The target was the Lj965 prophage protein from Lactobacillaceae: MDKLQLTDKQAHTLIHCLKNVLDTHSKTLSNGDRGKFTLESTRVENVPQYFQVDYMYDVDDIHINLMDLKTHHTLIRINLDTKFHNNSDGKVRGHRVEVFSVAEFEAKHDSFTHIKAYPFPYDGLNDTNDFLEAMQELLDYTNVHKQNRINIVIASDLDI

The starting binder was a nanobody (VHH): QLQLVETGGGLVKPGGSLRLSCVVSGFTSSDATDAWVRQAPGKELEWVSSIIEDHGLTWYEDSVKGRFTISTDNAKNTLYLQMSSLKPEDTAVYYCARYPNDFLKDREEHWGQGTQVTVSS

Residues are numbered sequentially along each chain, not by an antibody scheme. All structures and changes in binding were computed predictions, and none was checked by experiment.

The site comprised several strands of the target and their neighbouring loops. Target Lys36 paired with Asp31 of the binder's CDR1, while target Tyr50, Leu69 and Lys70 offered a packing surface to CDR2. The binder's CDR3 lay against a more polar region that included target Arg34, Gln52, Asp54, His72 and Arg77. Each mutant was compared with the reference, the best design up to that point.

Changing Asp106 to Glu in CDR3 gave a predicted gain in binding. The longer side chain kept the hydrogen bond to target Thr74 but gave up the salt bridge to target Arg77. Target Lys36 meanwhile exchanged a salt bridge with binder Asp54 for a backbone hydrogen bond with binder Asn101, so the benefit may have come from a wider adjustment. This mutant became the reference.

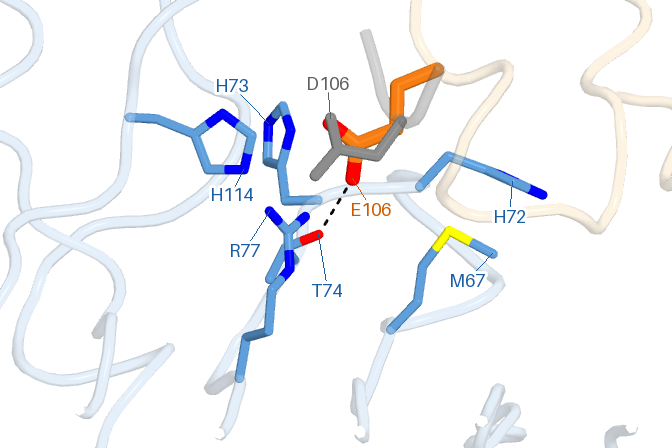
Asp106 to Glu, with the old side chain gray, the new one orange, and target residues including Thr74 and Arg77 blue. Dashes in these pictures mark polar contacts in a single prediction; the text follows the consensus of the predictions, so the two can differ.

Asp102 to Tyr, also in CDR3, brought a large predicted loss. The aspartate had formed a salt bridge with target Arg34, despite lying near the like charge of target Asp54. The mutant could not be placed reliably on the target; lost charge and added bulk were both plausible causes.

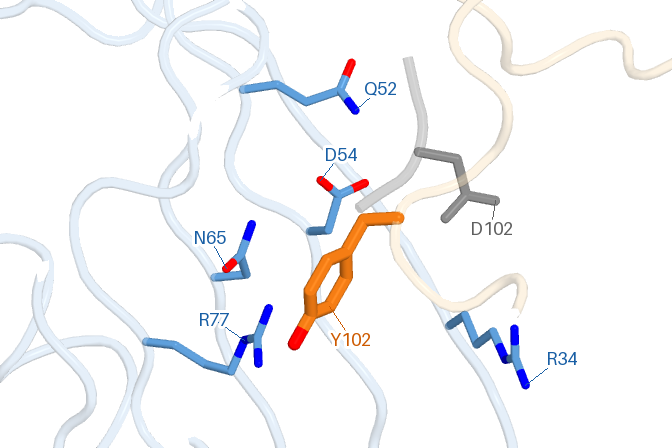
Asp102 to Tyr, with target Arg34, Asp54 and Arg77.

The CDR1 mutant Asp31 to Thr was predicted to bind more weakly. Threonine still touched target Lys36, but a neutral side chain could not maintain the salt bridge, which probably accounted for the loss.

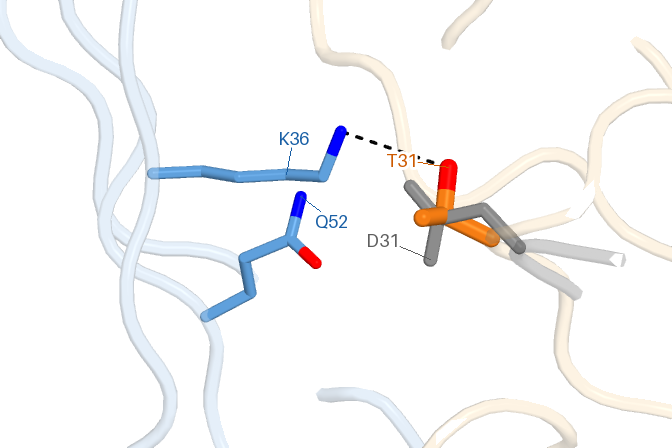
Asp31 to Thr, beside target Lys36 and Gln52.

A predicted gain followed from Asp34 to Met in CDR1. Neither residue made lasting contact with the target, although binder Phe103 gained a backbone hydrogen bond to target Asp54 and binder Asn101 lost its bond to target Lys36. Methionine may have suited the nanobody's own packing better than a charged group did. The replacement was carried forward.

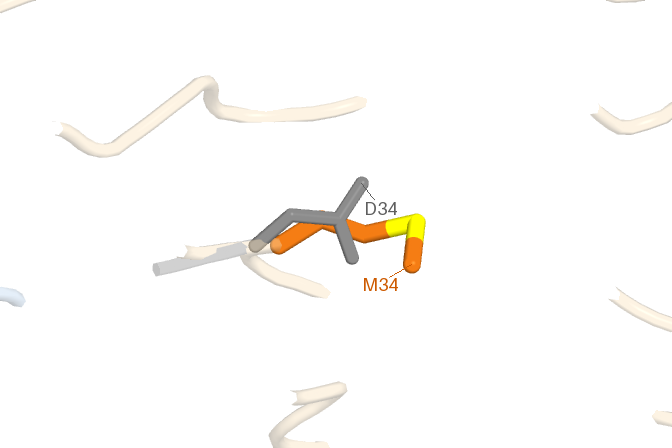
Asp34 to Met, with no target residue near enough to draw.

With Asp102 to Trp, the binder was predicted to bind far more weakly. As with tyrosine, no dependable model of the complex emerged. A large neutral ring was apparently a poor substitute for the small carboxylate facing target Arg34.

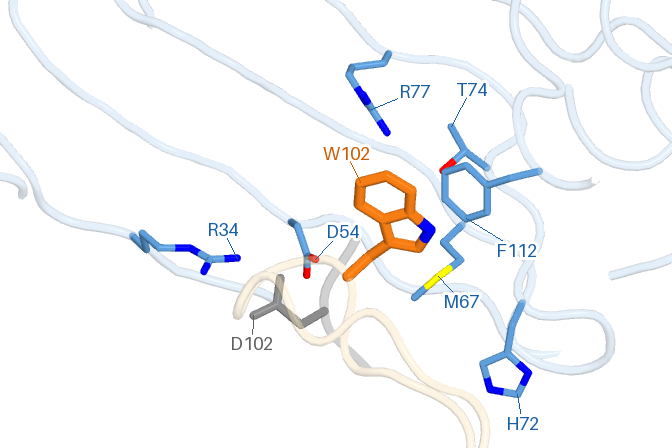
Asp102 to Trp, overlaid on the reference pose, with target Arg34, Asp54 and Arg77.

Asp102 to Glu preserved the charge, yet also produced a large predicted loss. Glutamate left target Arg34 for a salt bridge with target Arg77 and a hydrogen bond to target Thr74, while CDR2 lost some of its packing. Taken together, the replacements here suggested that the short reach of aspartate mattered and that charge alone was insufficient.

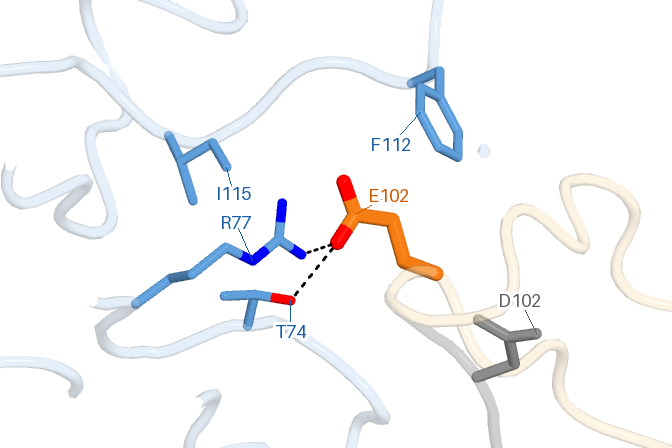
Asp102 to Glu, with the reference binder overlaid on the new pose near target Thr74 and Arg77.

In CDR1, Thr33 to Val weakened predicted binding. Both side chains rested against target His72, and the contacts offered no clear explanation. Since the two are nearly the same size, the threonine hydroxyl may have been the better neighbour for a polar imidazole ring.

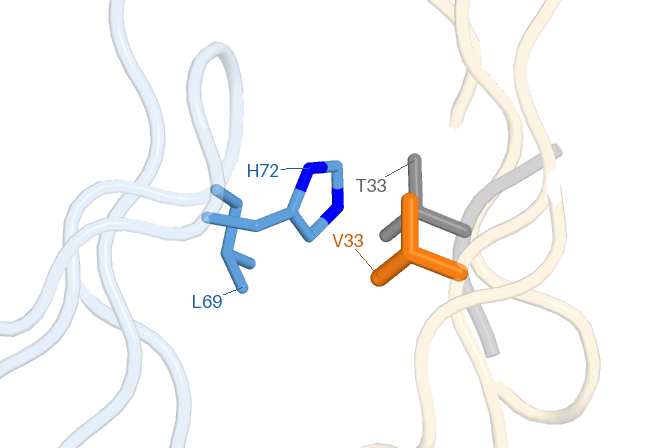
Thr33 to Val, beside target Leu69 and His72.

The CDR3 mutant Arg107 to Gly was predicted to bind more tightly and became the reference. Arginine's contact with target Phe112 disappeared, but the adjacent binder Glu106 settled against target His73 and gained a hydrogen bond to the backbone of target Thr74. Binder Asn101 also recovered its backbone bond to target Lys36. The flexibility of glycine may have let the loop seat more favourably.

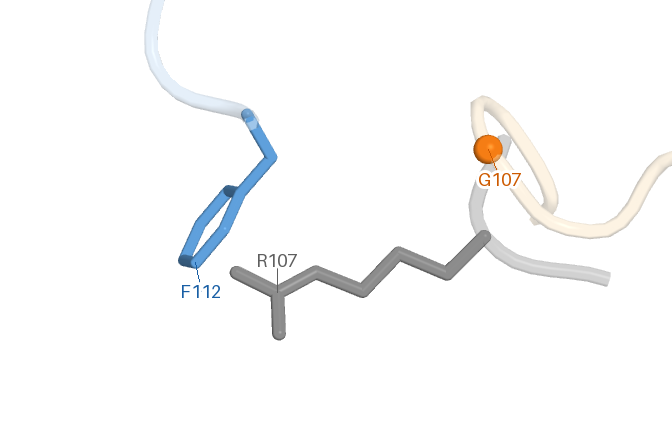
Arg107 to Gly, with target Phe112.

Phe103 to Leu, in CDR3, caused a large predicted loss. The ring had lain against target Asp54, Met56, Asn65 and Arg77. Leucine kept most of this packing but no longer reached that arginine, and binder Glu106 paired with it while losing contacts with target His73, His114 and the Thr74 backbone. A flat aromatic face probably filled this space better than a branched chain.

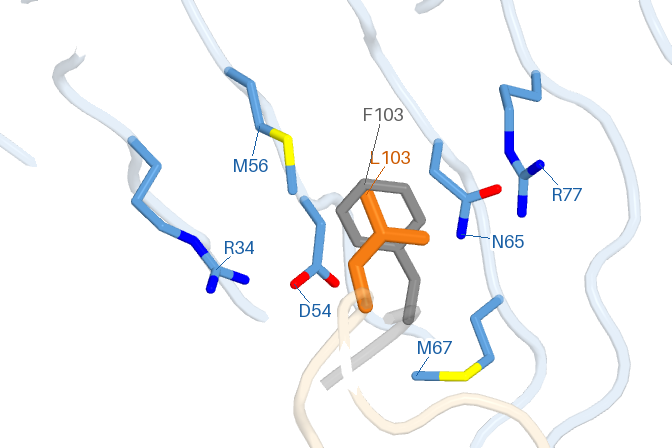
Phe103 to Leu, among target Asp54, Met56, Asn65 and Arg77.

Predicted binding fell sharply with Trp59 to Tyr in CDR2. The indole had spanned target Pro48, Tyr50, Leu69 and Lys70. Tyrosine touched target Gln49 and Lys70 and hydrogen-bonded to the backbone of target Tyr50, but this apparently did not compensate for the smaller nonpolar surface.

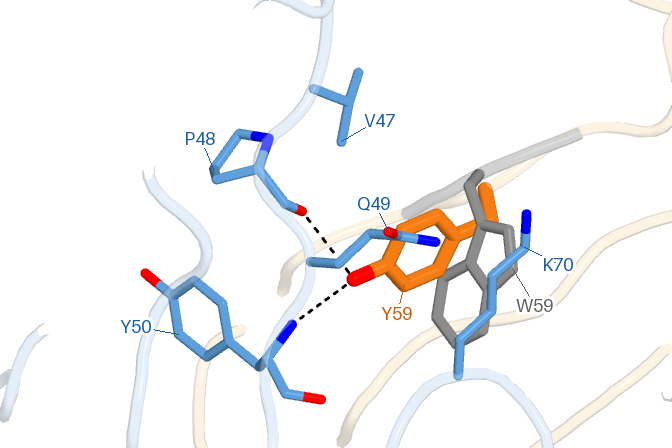
Trp59 to Tyr, with the reference binder overlaid on the new pose near target Gln49, Tyr50 and Lys70.

The CDR3 mutant Asn101 to Gln was predicted to bind much more weakly. Asparagine had hydrogen-bonded to target His72 and made backbone hydrogen bonds with target Lys36 and Gln52. Glutamine engaged only target Gln52, suggesting that one extra methylene put the amide out of register with the histidine.

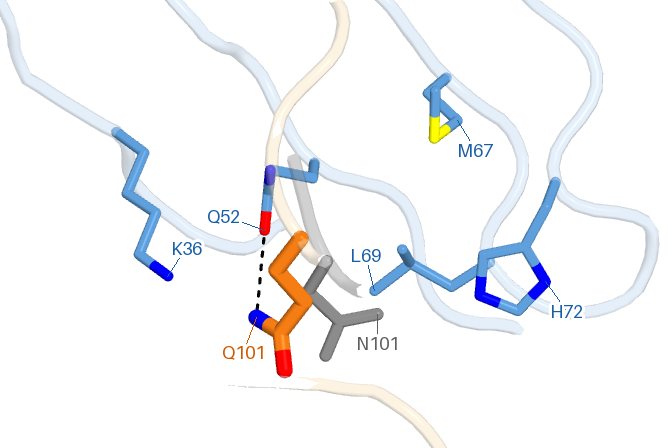
Asn101 to Gln, with target Lys36, Gln52 and His72.

Tyr99 to Arg, also in CDR3, gave a predicted loss. Arginine lay against target His72 just as tyrosine had, so the contacts alone did not explain the result. An aromatic ring may have been a better partner for histidine than a flexible, positively charged chain.

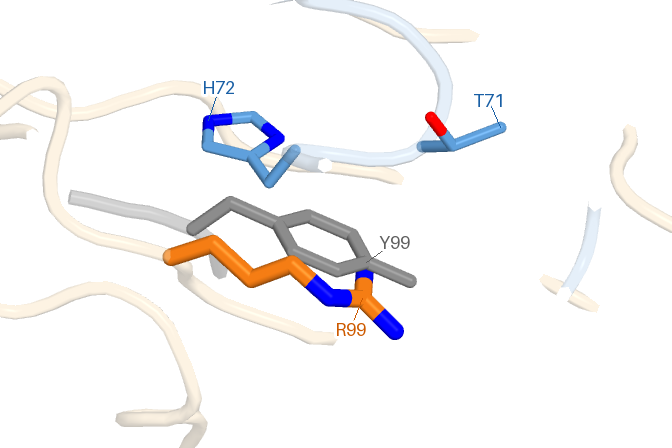
Tyr99 to Arg, beside target Thr71 and His72.

Changing Glu53 to Leu in CDR2 yielded a predicted gain, and this mutant became the reference. Neither side chain engaged the target persistently, and the other contacts were unchanged. Any benefit was presumably indirect, perhaps through local packing or the removal of a charge from an acidic loop.

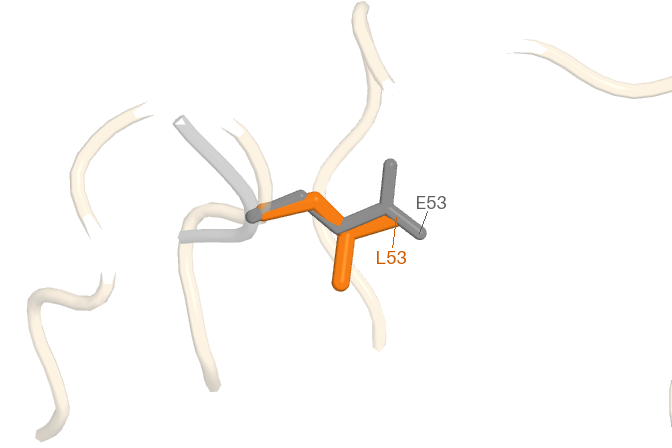
Glu53 to Leu, with no target residue close enough to show.

Thr58 to Met left predicted binding essentially unchanged and was not retained. This CDR2 threonine only grazed target Tyr50, and methionine found no stable partner, consistent with a position that contributed little.

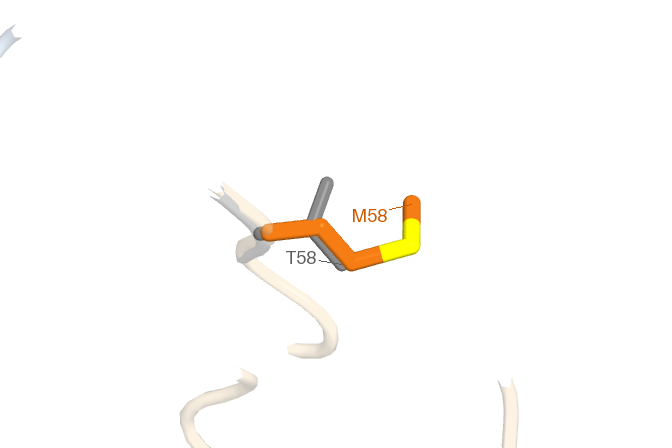
Thr58 to Met, with no target residue within drawing range.

A predicted loss accompanied Pro100 to Gln in CDR3. Proline had only brushed target His72, and glutamine made similarly marginal contact with target Met67 and His72. Contacts shifted elsewhere, including loss of the salt bridge from binder Glu44 to target Lys3. Proline may have served mainly to hold the loop in shape.

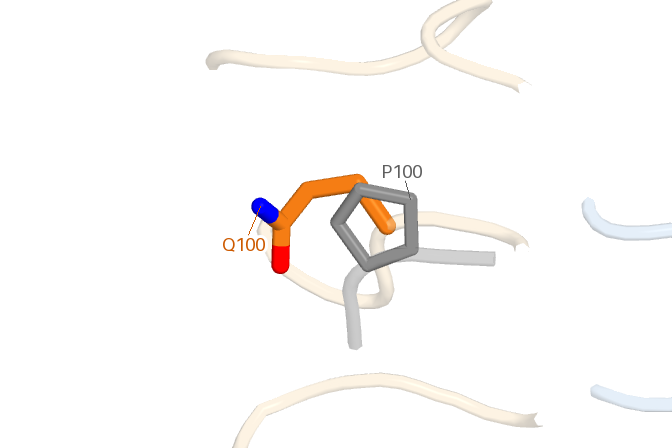
Pro100 to Gln, shown without target residues.

Trp59 to Tyr, now made in the reference containing Leu53, was again predicted to weaken binding. Tyrosine rested on target Tyr50 and hydrogen-bonded to the backbone of target Leu69 and Lys70. It lacked the indole's broad packing and its bond to the backbone of target Pro48, and once more the new polar contacts seemed an inadequate exchange.

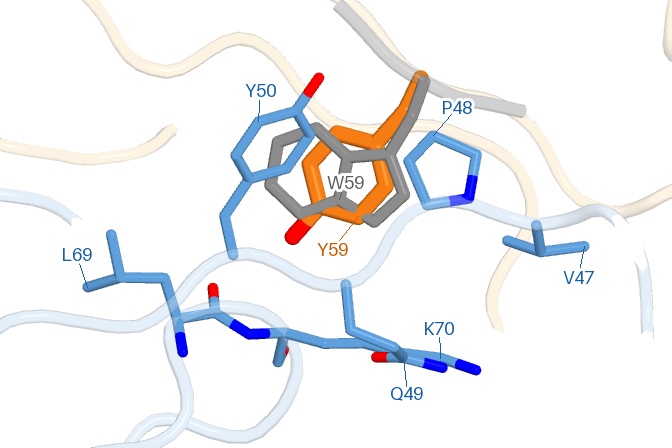
Trp59 to Tyr, among target Pro48, Tyr50, Leu69 and Lys70.

Tyr99 to Asn led to a large predicted loss. Tyrosine had leaned on target His72, whereas the mutant's position on the target was too uncertain to interpret. Given the milder loss with arginine, this position appeared to need a side chain long enough to cover the histidine, preferably an aromatic one.

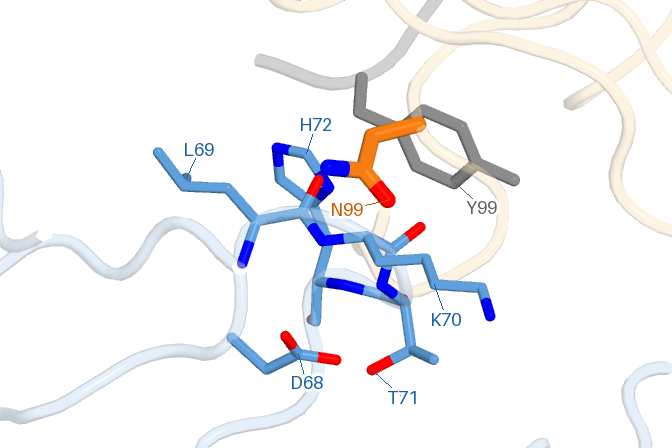
Tyr99 to Asn, overlaid on the reference pose near target Thr71 and His72.

The mutant Trp59 to Gly was predicted to bind far more weakly. Without a side chain, the position lost its hold on target Pro48, Tyr50, Leu69 and Lys70. Like the tyrosine mutants, this pointed to the broad indole surface as an anchor for CDR2.

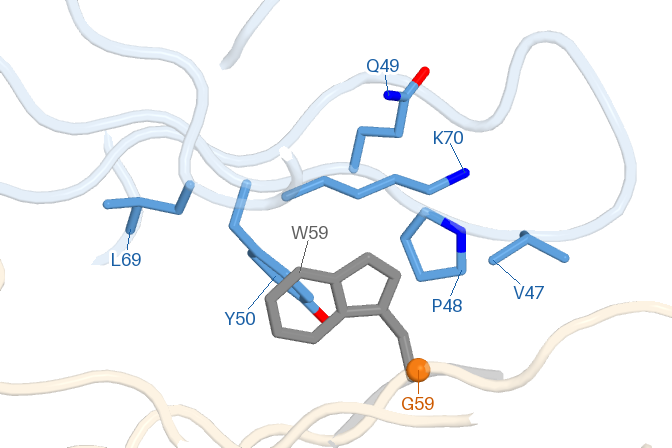
Trp59 to Gly, with target Pro48, Tyr50, Leu69 and Lys70.

The best design overall combined Asp34 to Met, Glu53 to Leu, Asp106 to Glu and Arg107 to Gly. It was predicted to bind far more tightly than the starting nanobody, and its interface was modelled with confidence.

Its sequence was: QLQLVETGGGLVKPGGSLRLSCVVSGFTSSDATMAWVRQAPGKELEWVSSIILDHGLTWYEDSVKGRFTISTDNAKNTLYLQMSSLKPEDTAVYYCARYPNDFLKEGEEHWGQGTQVTVSS

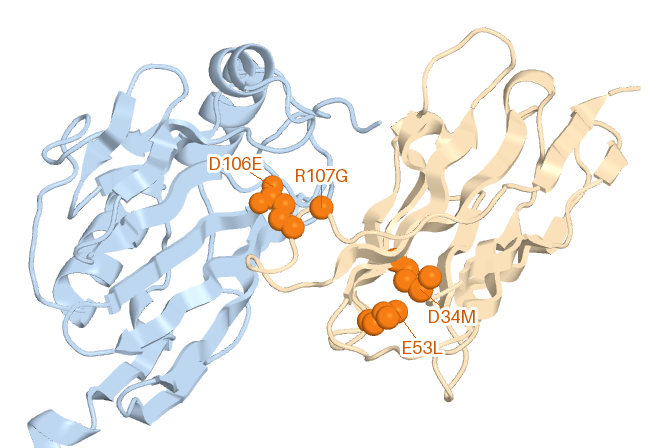
The whole final complex, with the target pale blue, the binder pale orange and the side chains that differ from the start as orange spheres.

The predictions favoured a binder with well-fitted aromatic side chains: Trp59 across target Pro48, Tyr50, Leu69 and Lys70, Tyr99 against target His72, and Phe103 over target Met56 and Arg77. Around these they favoured polar groups of the proper length. Binder Asp31 and Asp102 paired with target Lys36 and Arg34 respectively, binder Thr33 and Asn101 met target His72, and binder Glu106 reached target His73, Thr74 and His114.

Away from direct contact, the models preferred uncharged Met34, Leu53 and Gly107 in the binder to the original charged residues, and favoured keeping Pro100. The changes to avoid, on these predictions, were shrinking or removing the aromatic rings, neutralising the acids that faced target Lys36 and Arg34, and lengthening binder Asn101 or Asp102 by even one methylene.